A methionine, with its flexible, hydrophobic side chain, began the target chain and lay at one edge of a site built largely from β-strands. The target was the single-stranded DNA-binding protein of Pectobacterium, and the binder was a 68-residue miniprotein that met it with a short strand, loops and helices. All structures and effects on binding were computed rather than measured.

Target sequence: MSLLLQGKFLGARNREFTNNSGSYSFYELGVENLRPDGWGGQQSVQTAVRIPKKFVDAGILDKFQRLVGKNVLVPVWVDAYSGKNGATVQITLESDLIDVLPDQK

Starting binder: QNPVPKLRPKGEQPPEEVIEVARIVLEAYRKSRRPEERYVAEAILAILEEYNYDQELRDEFREALRNQ

This is the structural model for those sequences.
């Protein structure tokens, strides 16, 4: 399912996981939004977006540094699967065409 | 200068594909109540309403989102 994710670009990070079959790693980008915390303040909500290897291999990570802190519009795929441990939502980068929007704050 | 929604639809999508994902997202959000998954649930409801999909599923999403 194709969506657009808007918010403050946080950059990218490597995630590494180990299980009984071995270890794997992938890159993800982060987008921050603020929501009311119920006390008159705000709390950060961070959305992780998985970066497919094809974009990493094409050098997308080098382009991300100039986007940090900017208000962006990120094209994403949303997938979902149901397993023995419950339902999981995965958000994946659809393309490397990330737009910069005017600042909202 | 209006606020842009956090997550929004990117054009028209096949109804069967949307409904399949929507049911699993609803299951995930009902259990987790995570704010980032709420953004996904809100976007799916907008798609279901815009394209007049499955009335019962729309009602389930509205109920799940009402508690936030």
């Amino acid at each position: 399912m194709s969506l657009l994710l808007q918010g403050k670009f946080l950059g990218a990070r490597n995630r590494e996981f180990t299980n009984n079959s071995g270890s794997y790693s992938f890159y993800e980008l982060g987008v921050e939004n603020l929501r009311p915390d119920g006390w008159g303040g705000q709390q950060s909500v961070q959305t992780a977006v998985r970066i497919p290897k094809k974009f990493v291999d094409a050098g997308i990570l080098d382009k991300f540094q100039r986007l940090v802190g900017k208000n962006v519009l990120v094209p994403v795929w949303v997938d979902a699967y149901s397993g023995k441990n419950g339902a999981t939502v995965q958000i994946t980068l659809e393309s490397d065409l990330i737009d910069v929007l005017p600042d909202q704050k | 200068q209006n606020p842009v929604p956090k997550l929004r639809p990117k054009g028209e999508q096949p109804p069967e594909e949307v409904i399949e994902v929507a049911r699993i997202v609803l299951e995930a959000y009902r259990k987790s109540r995570r704010p980032e998954e709420r953004y996904v649930a809100e976007a799916i409801l907008a798609i279901l309403e815009e394209y007049n999909y499955d009335q019962e599923l729309r009602d389930e999403f509205r109920e799940a989102l009402r508690n936030q």

Each round made substitutions in the best binder so far, termed the template. The first combined E27I, P35S and E37K. E27 had rested on target A87 and P35 on target R35 and V45, while E37 grazed target V89. The variant was predicted to bind less avidly than the template and was set aside. S35 added a hydrogen bond to target R35 and I27 kept its contact, but K37 found no steady partner. These small changes did not clearly explain the decline.

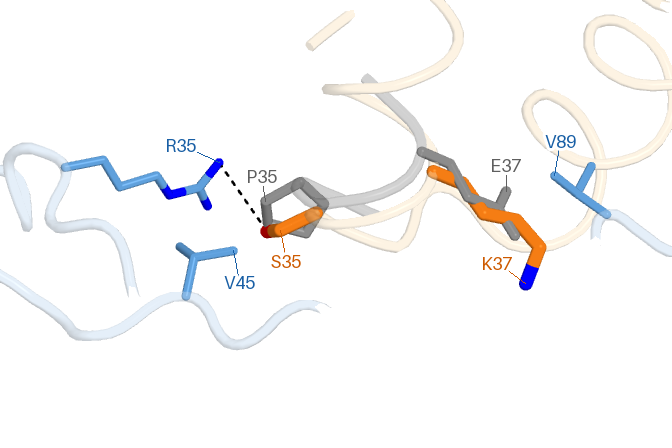
P35S and E37K near target R35, V45 and V89, with old side chains gray, new ones orange and target residues blue. Each close-up shows one of several predicted models, with close polar atoms joined by dashes; a bond that most other predictions lack is treated as absent in the text.

Round 2 paired P5V, in a loop that brushed target Q6, with I44F, where the second helix packed on target M1. The variant performed far better in prediction and became the template. F44 reached target L3 as well as M1, whereas V5 made only glancing contacts, although the neighboring V4 now lay against target R35 and V45. The larger ring plausibly filled a hydrophobic patch, but neither substitution was tested alone.

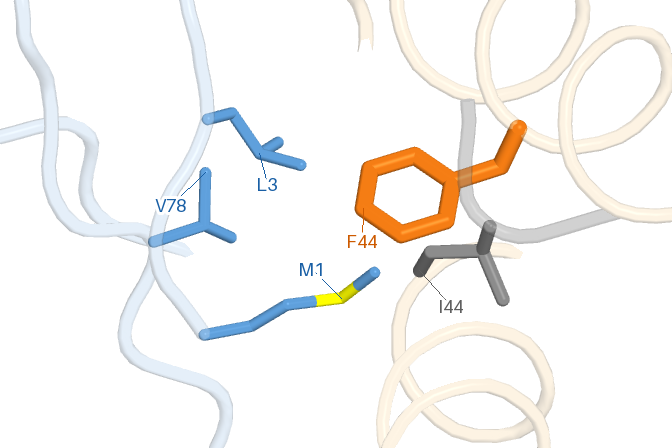
I44F beside target M1, L3 and V78.

Round 3 introduced R8F, Q13L and I24S. R8 had paired through its backbone with target L4, Q13 had skimmed target M1 and S2, and I24, in the first helix, had packed on target A80, Y81 and S82. Predicted affinity was raised, and all three were carried forward. F8 kept the pairing and leaned on target Q6, and L13 packed on target M1. S24 gave up most of its packing, while E37 gained hydrogen bonds to target T88 and the V89 backbone. Added nonpolar contact, or these new bonds, may have outweighed that loss.

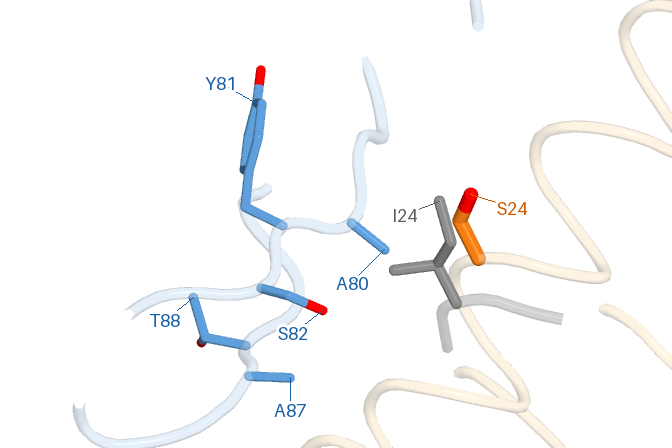
I24S facing target A80, Y81, S82, A87 and T88.

P9R and S32T followed, at a strand residue lightly touching target L3 and L4 and a helical one lightly touching target A87. Their predicted effect was to weaken binding greatly, and they were discarded. R9 remained marginal and T32 packed on target A87, so the contacts offered no explanation. Proline may have been helping to fix the shape of the backbone.

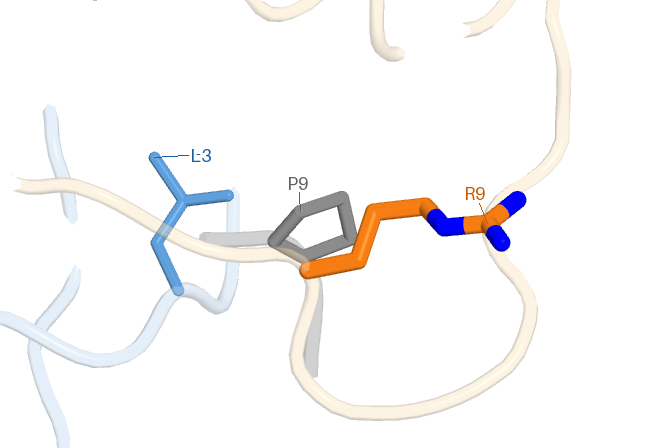
P9R next to target L3.

Round 5 comprised K6L, E17P and A28L. K6 had formed a backbone hydrogen bond with target Q6, E17 had lain on target M1, and A28 had sat close to target A80 and A87 to V89. The modelled association was far weaker than the template's, and the variant could not be placed reliably. Proline might have disturbed the first helix, or leucine crowded position 28.

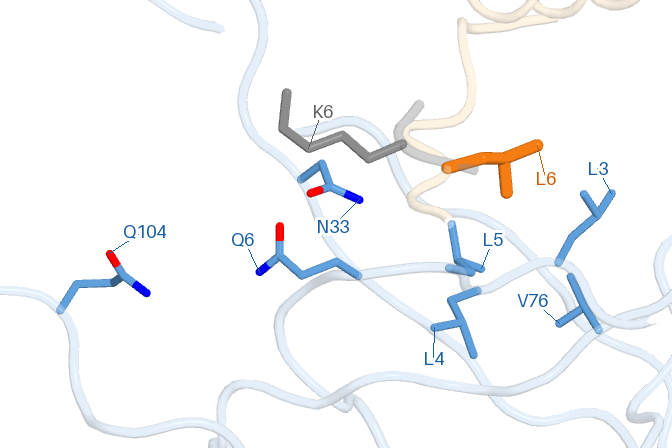
K6L near target L5, Q6 and N33.

In round 6, K6R and F8Y altered the strand residues paired with target Q6 and L4, and V40I a helical residue resting on target V89. The variant was expected to bind about as well as the template, which was retained. Both backbone bonds survived and I40 extended to target I91, consistent with conservative changes that largely preserved the interface.

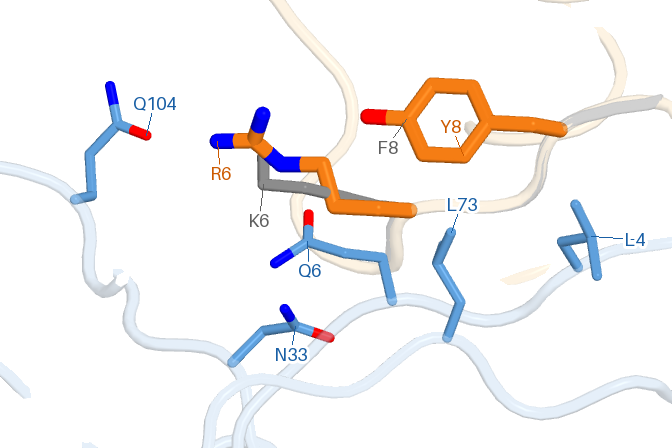
K6R and F8Y opposite target L4, Q6 and N33.

Round 7 combined K6Y, again opposite target Q6, with K10R, at a loop lysine that packed on target L3 and L4 and formed a salt bridge with target E94. The variant performed far worse in prediction and was dropped. R10 reproduced the lysine's contacts, and Y6 added packing on target L5 and N33. However, V4 left target V45, V25 left target V89, and Y39 lost a hydrogen bond to target R35, suggesting that the binder sat less well overall.

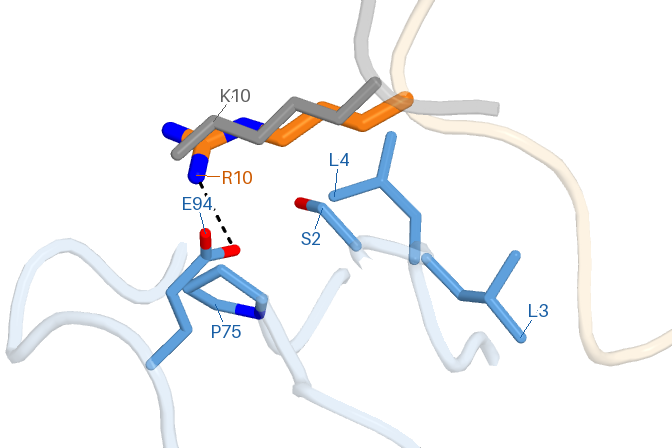
K10R beside target L3, L4 and E94.

Round 8 joined F8Y, at the ring lying on target Q6, to S24K, at a serine scarcely reaching target A80. Predicted affinity rose, and this variant became the template. Y8 added a hydrogen bond to target Q6, while K24 packed on target A80 and formed a salt bridge with target D79. Because F8Y had brought no evident gain in round 6, the lysine was the likelier contributor, though it was never isolated.

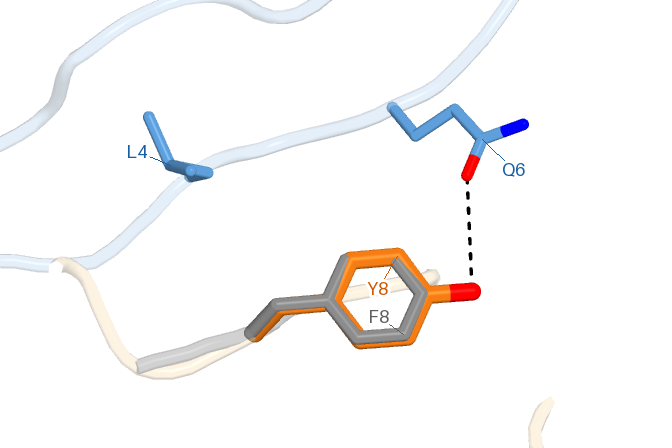
F8Y against target L4 and Q6.

Y8D and A28G next replaced the tyrosine bonded to target L4 and Q6 and the alanine resting on target T88. Together they were predicted to weaken binding severely, and no dependable binding mode emerged, so the template stood. Aspartate lacked the ring's packing surface and is a poor strand former, while glycine tends to loosen helices. Either could have been responsible.

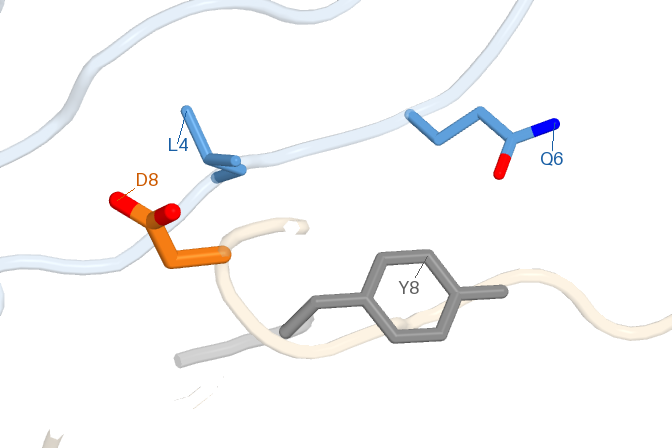
Y8D near target L4 and Q6, with the variant superposed on the template's pose.

Round 10 made V18I, A28L and F44L. V18 had touched target M1, A28 target T88, and F44 target M1, L3 and V78. The computed interaction was far weaker, and none was kept. I18 held its contact, but L44 scarcely reached the hydrophobic patch. L28 spread over target A80 and A87 to V89, while K31, R34 and E37 lost contacts with target A87 or T88. Its bulk may have pushed these neighbors away.

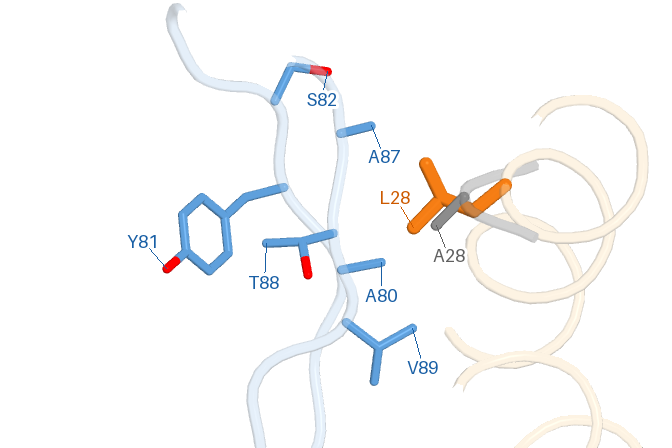
A28L among target A80, A87, T88 and V89.

L7R and Y8H changed the strand where L7 packed on target L3 and L5 and Y8 engaged target L4 and Q6. The variant was predicted to bind much less avidly and was not retained. The binder shifted: R7 formed a salt bridge with target E94, H8 had no stable contact, and P3 replaced K6 opposite target Q6. A charge at a hydrophobic position had probably pulled the strand out of register.

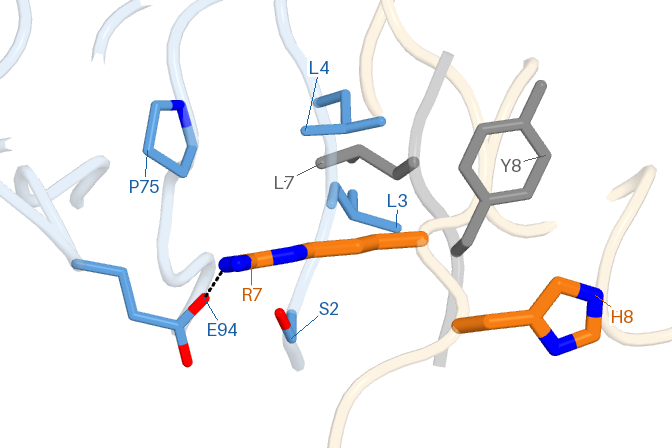
L7R and Y8H near target S2, L3, L4 and E94, with the template superposed on the new pose.

Round 12 applied L13I and E17V to residues that both lay on target M1. The variant performed on par with the template in prediction and did not replace it. I13 still packed on the methionine and V17 only brushed it, suggesting some latitude at this edge.

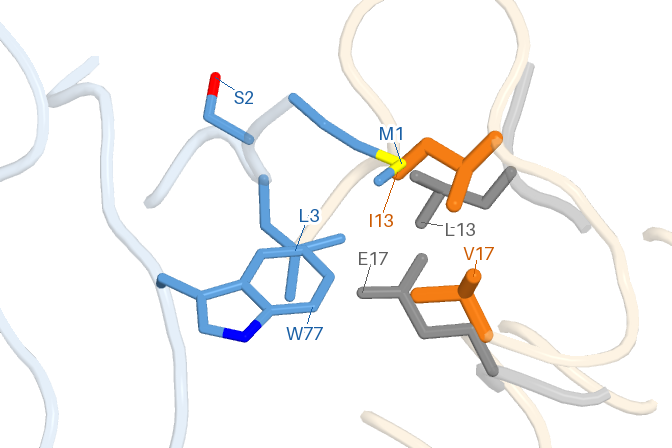
L13I and E17V around target M1, S2 and L3.

Round 13 combined L7F, at the leucine on target L3 and L5, with K24E, at the lysine paired with target D79. Predicted affinity was lowered, and the template was kept. F7 additionally reached target V76 and V78, but E24 lost the salt bridge and most of its contact with target A80. Placing like charges together was a plausible cause, although the ring may also have fitted poorly.

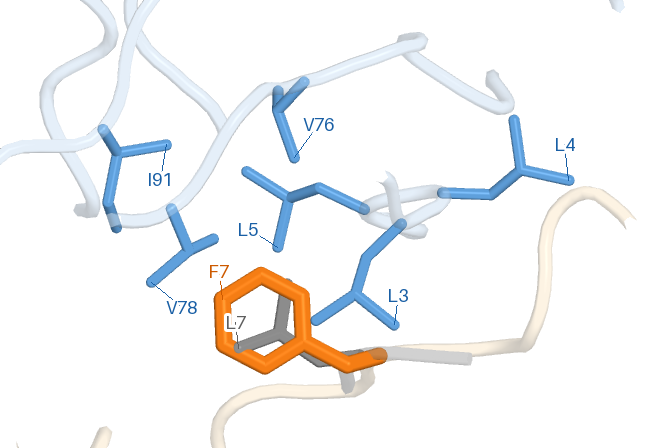
L7F among target L3, L5, V76 and V78.

V25A and F44T altered the valine on target V89 and the phenylalanine on target M1, L3 and V78. They were predicted to weaken binding sharply and were discarded. Both smaller side chains barely reached the target, and the salt bridge from K24 to target D79 disappeared. As in round 10, hydrophobic surface had probably been left uncovered.

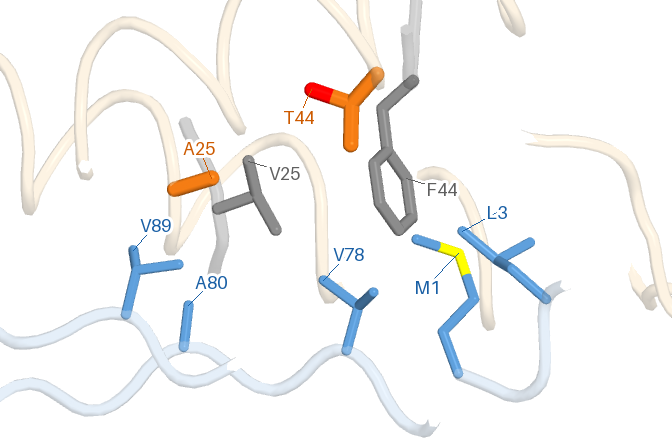
F44T and V25A facing target M1, L3, V78 and V89.

Round 15 introduced K31Q, where lysine had packed on target S82 and A87, and R34P, where a loop arginine had hydrogen-bonded to target T88. The modelled association was weaker, and the template remained. Q31 bonded to the backbone of target A87, but P34 made no lasting contact and V40 left target V89. Proline could not donate the arginine's bond, which may have loosened this region.

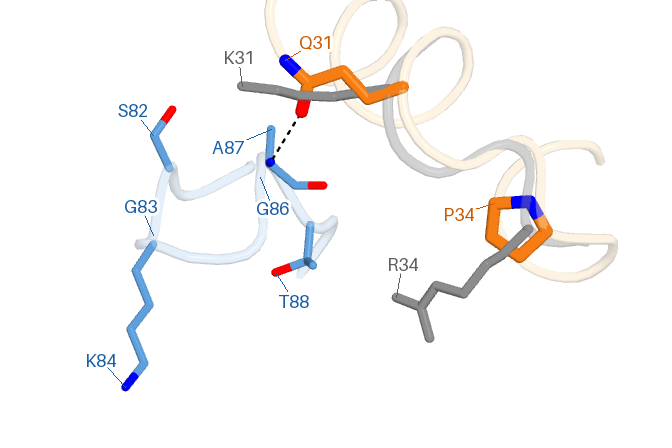
K31Q and R34P beside target S82, A87 and T88.

In round 16, V4N, V5T and K6N replaced a valine packed on target R35 and V45, a valine with only fleeting contacts, and the lysine paired with target Q6. The variant was expected to bind far less avidly and was not adopted. N6 gained hydrogen bonds to target Q6 and N33, but N4 barely met target R35, T5 lost touch, and Y39 no longer bonded to target R35. The new polar contacts apparently did not repay the lost packing.

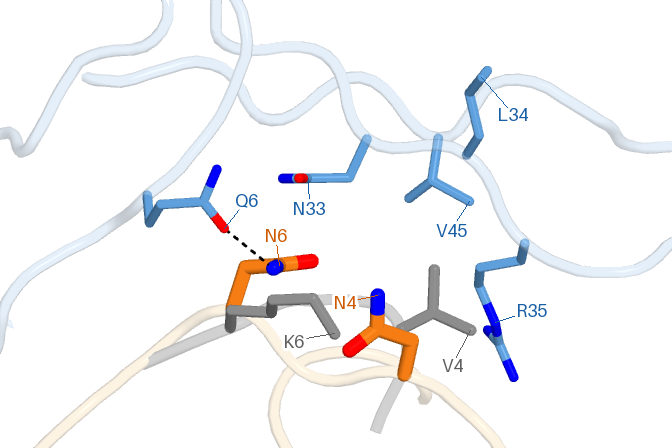
K6N and V4N near target Q6, N33, R35 and V45.

The best design was therefore that of round 8, carrying P5V, R8Y, Q13L, I24K and I44F. Its interface was modelled with confidence, and it was predicted to bind far better than the starting binder.

Final binder: QNPVVKLYPKGELPPEEVIEVARKVLEAYRKSRRPEERYVAEAFLAILEEYNYDQELRDEFREALRNQ

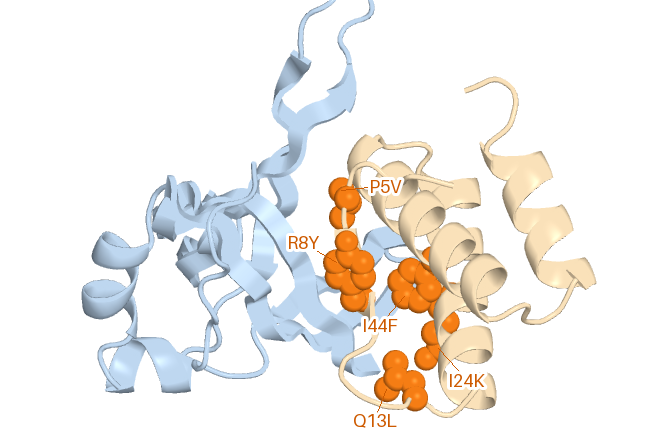
The final complex, with the target pale blue, the binder pale orange and the side chains that differ from the start as orange spheres.

Although substitutions were always tested in groups, the predictions favored a binder strand paired with target L4 and Q6, with leucine at position 7 on target L3 and L5 and phenylalanine or tyrosine at position 8. They favored an aromatic ring at position 44 over target M1, L3 and V78, an aliphatic residue at position 13 on target M1, and valines at positions 4 and 25 against target V45 and V89. Around this core they favored lysine at position 24 opposite target D79, alanine at position 28, and hydrogen bonds from R34 and E37 to target T88. They disfavored variants that shrank the hydrophobic anchors or made them polar, placed an acid near target D79, put leucine or glycine at position 28, or introduced proline at position 17 or 34.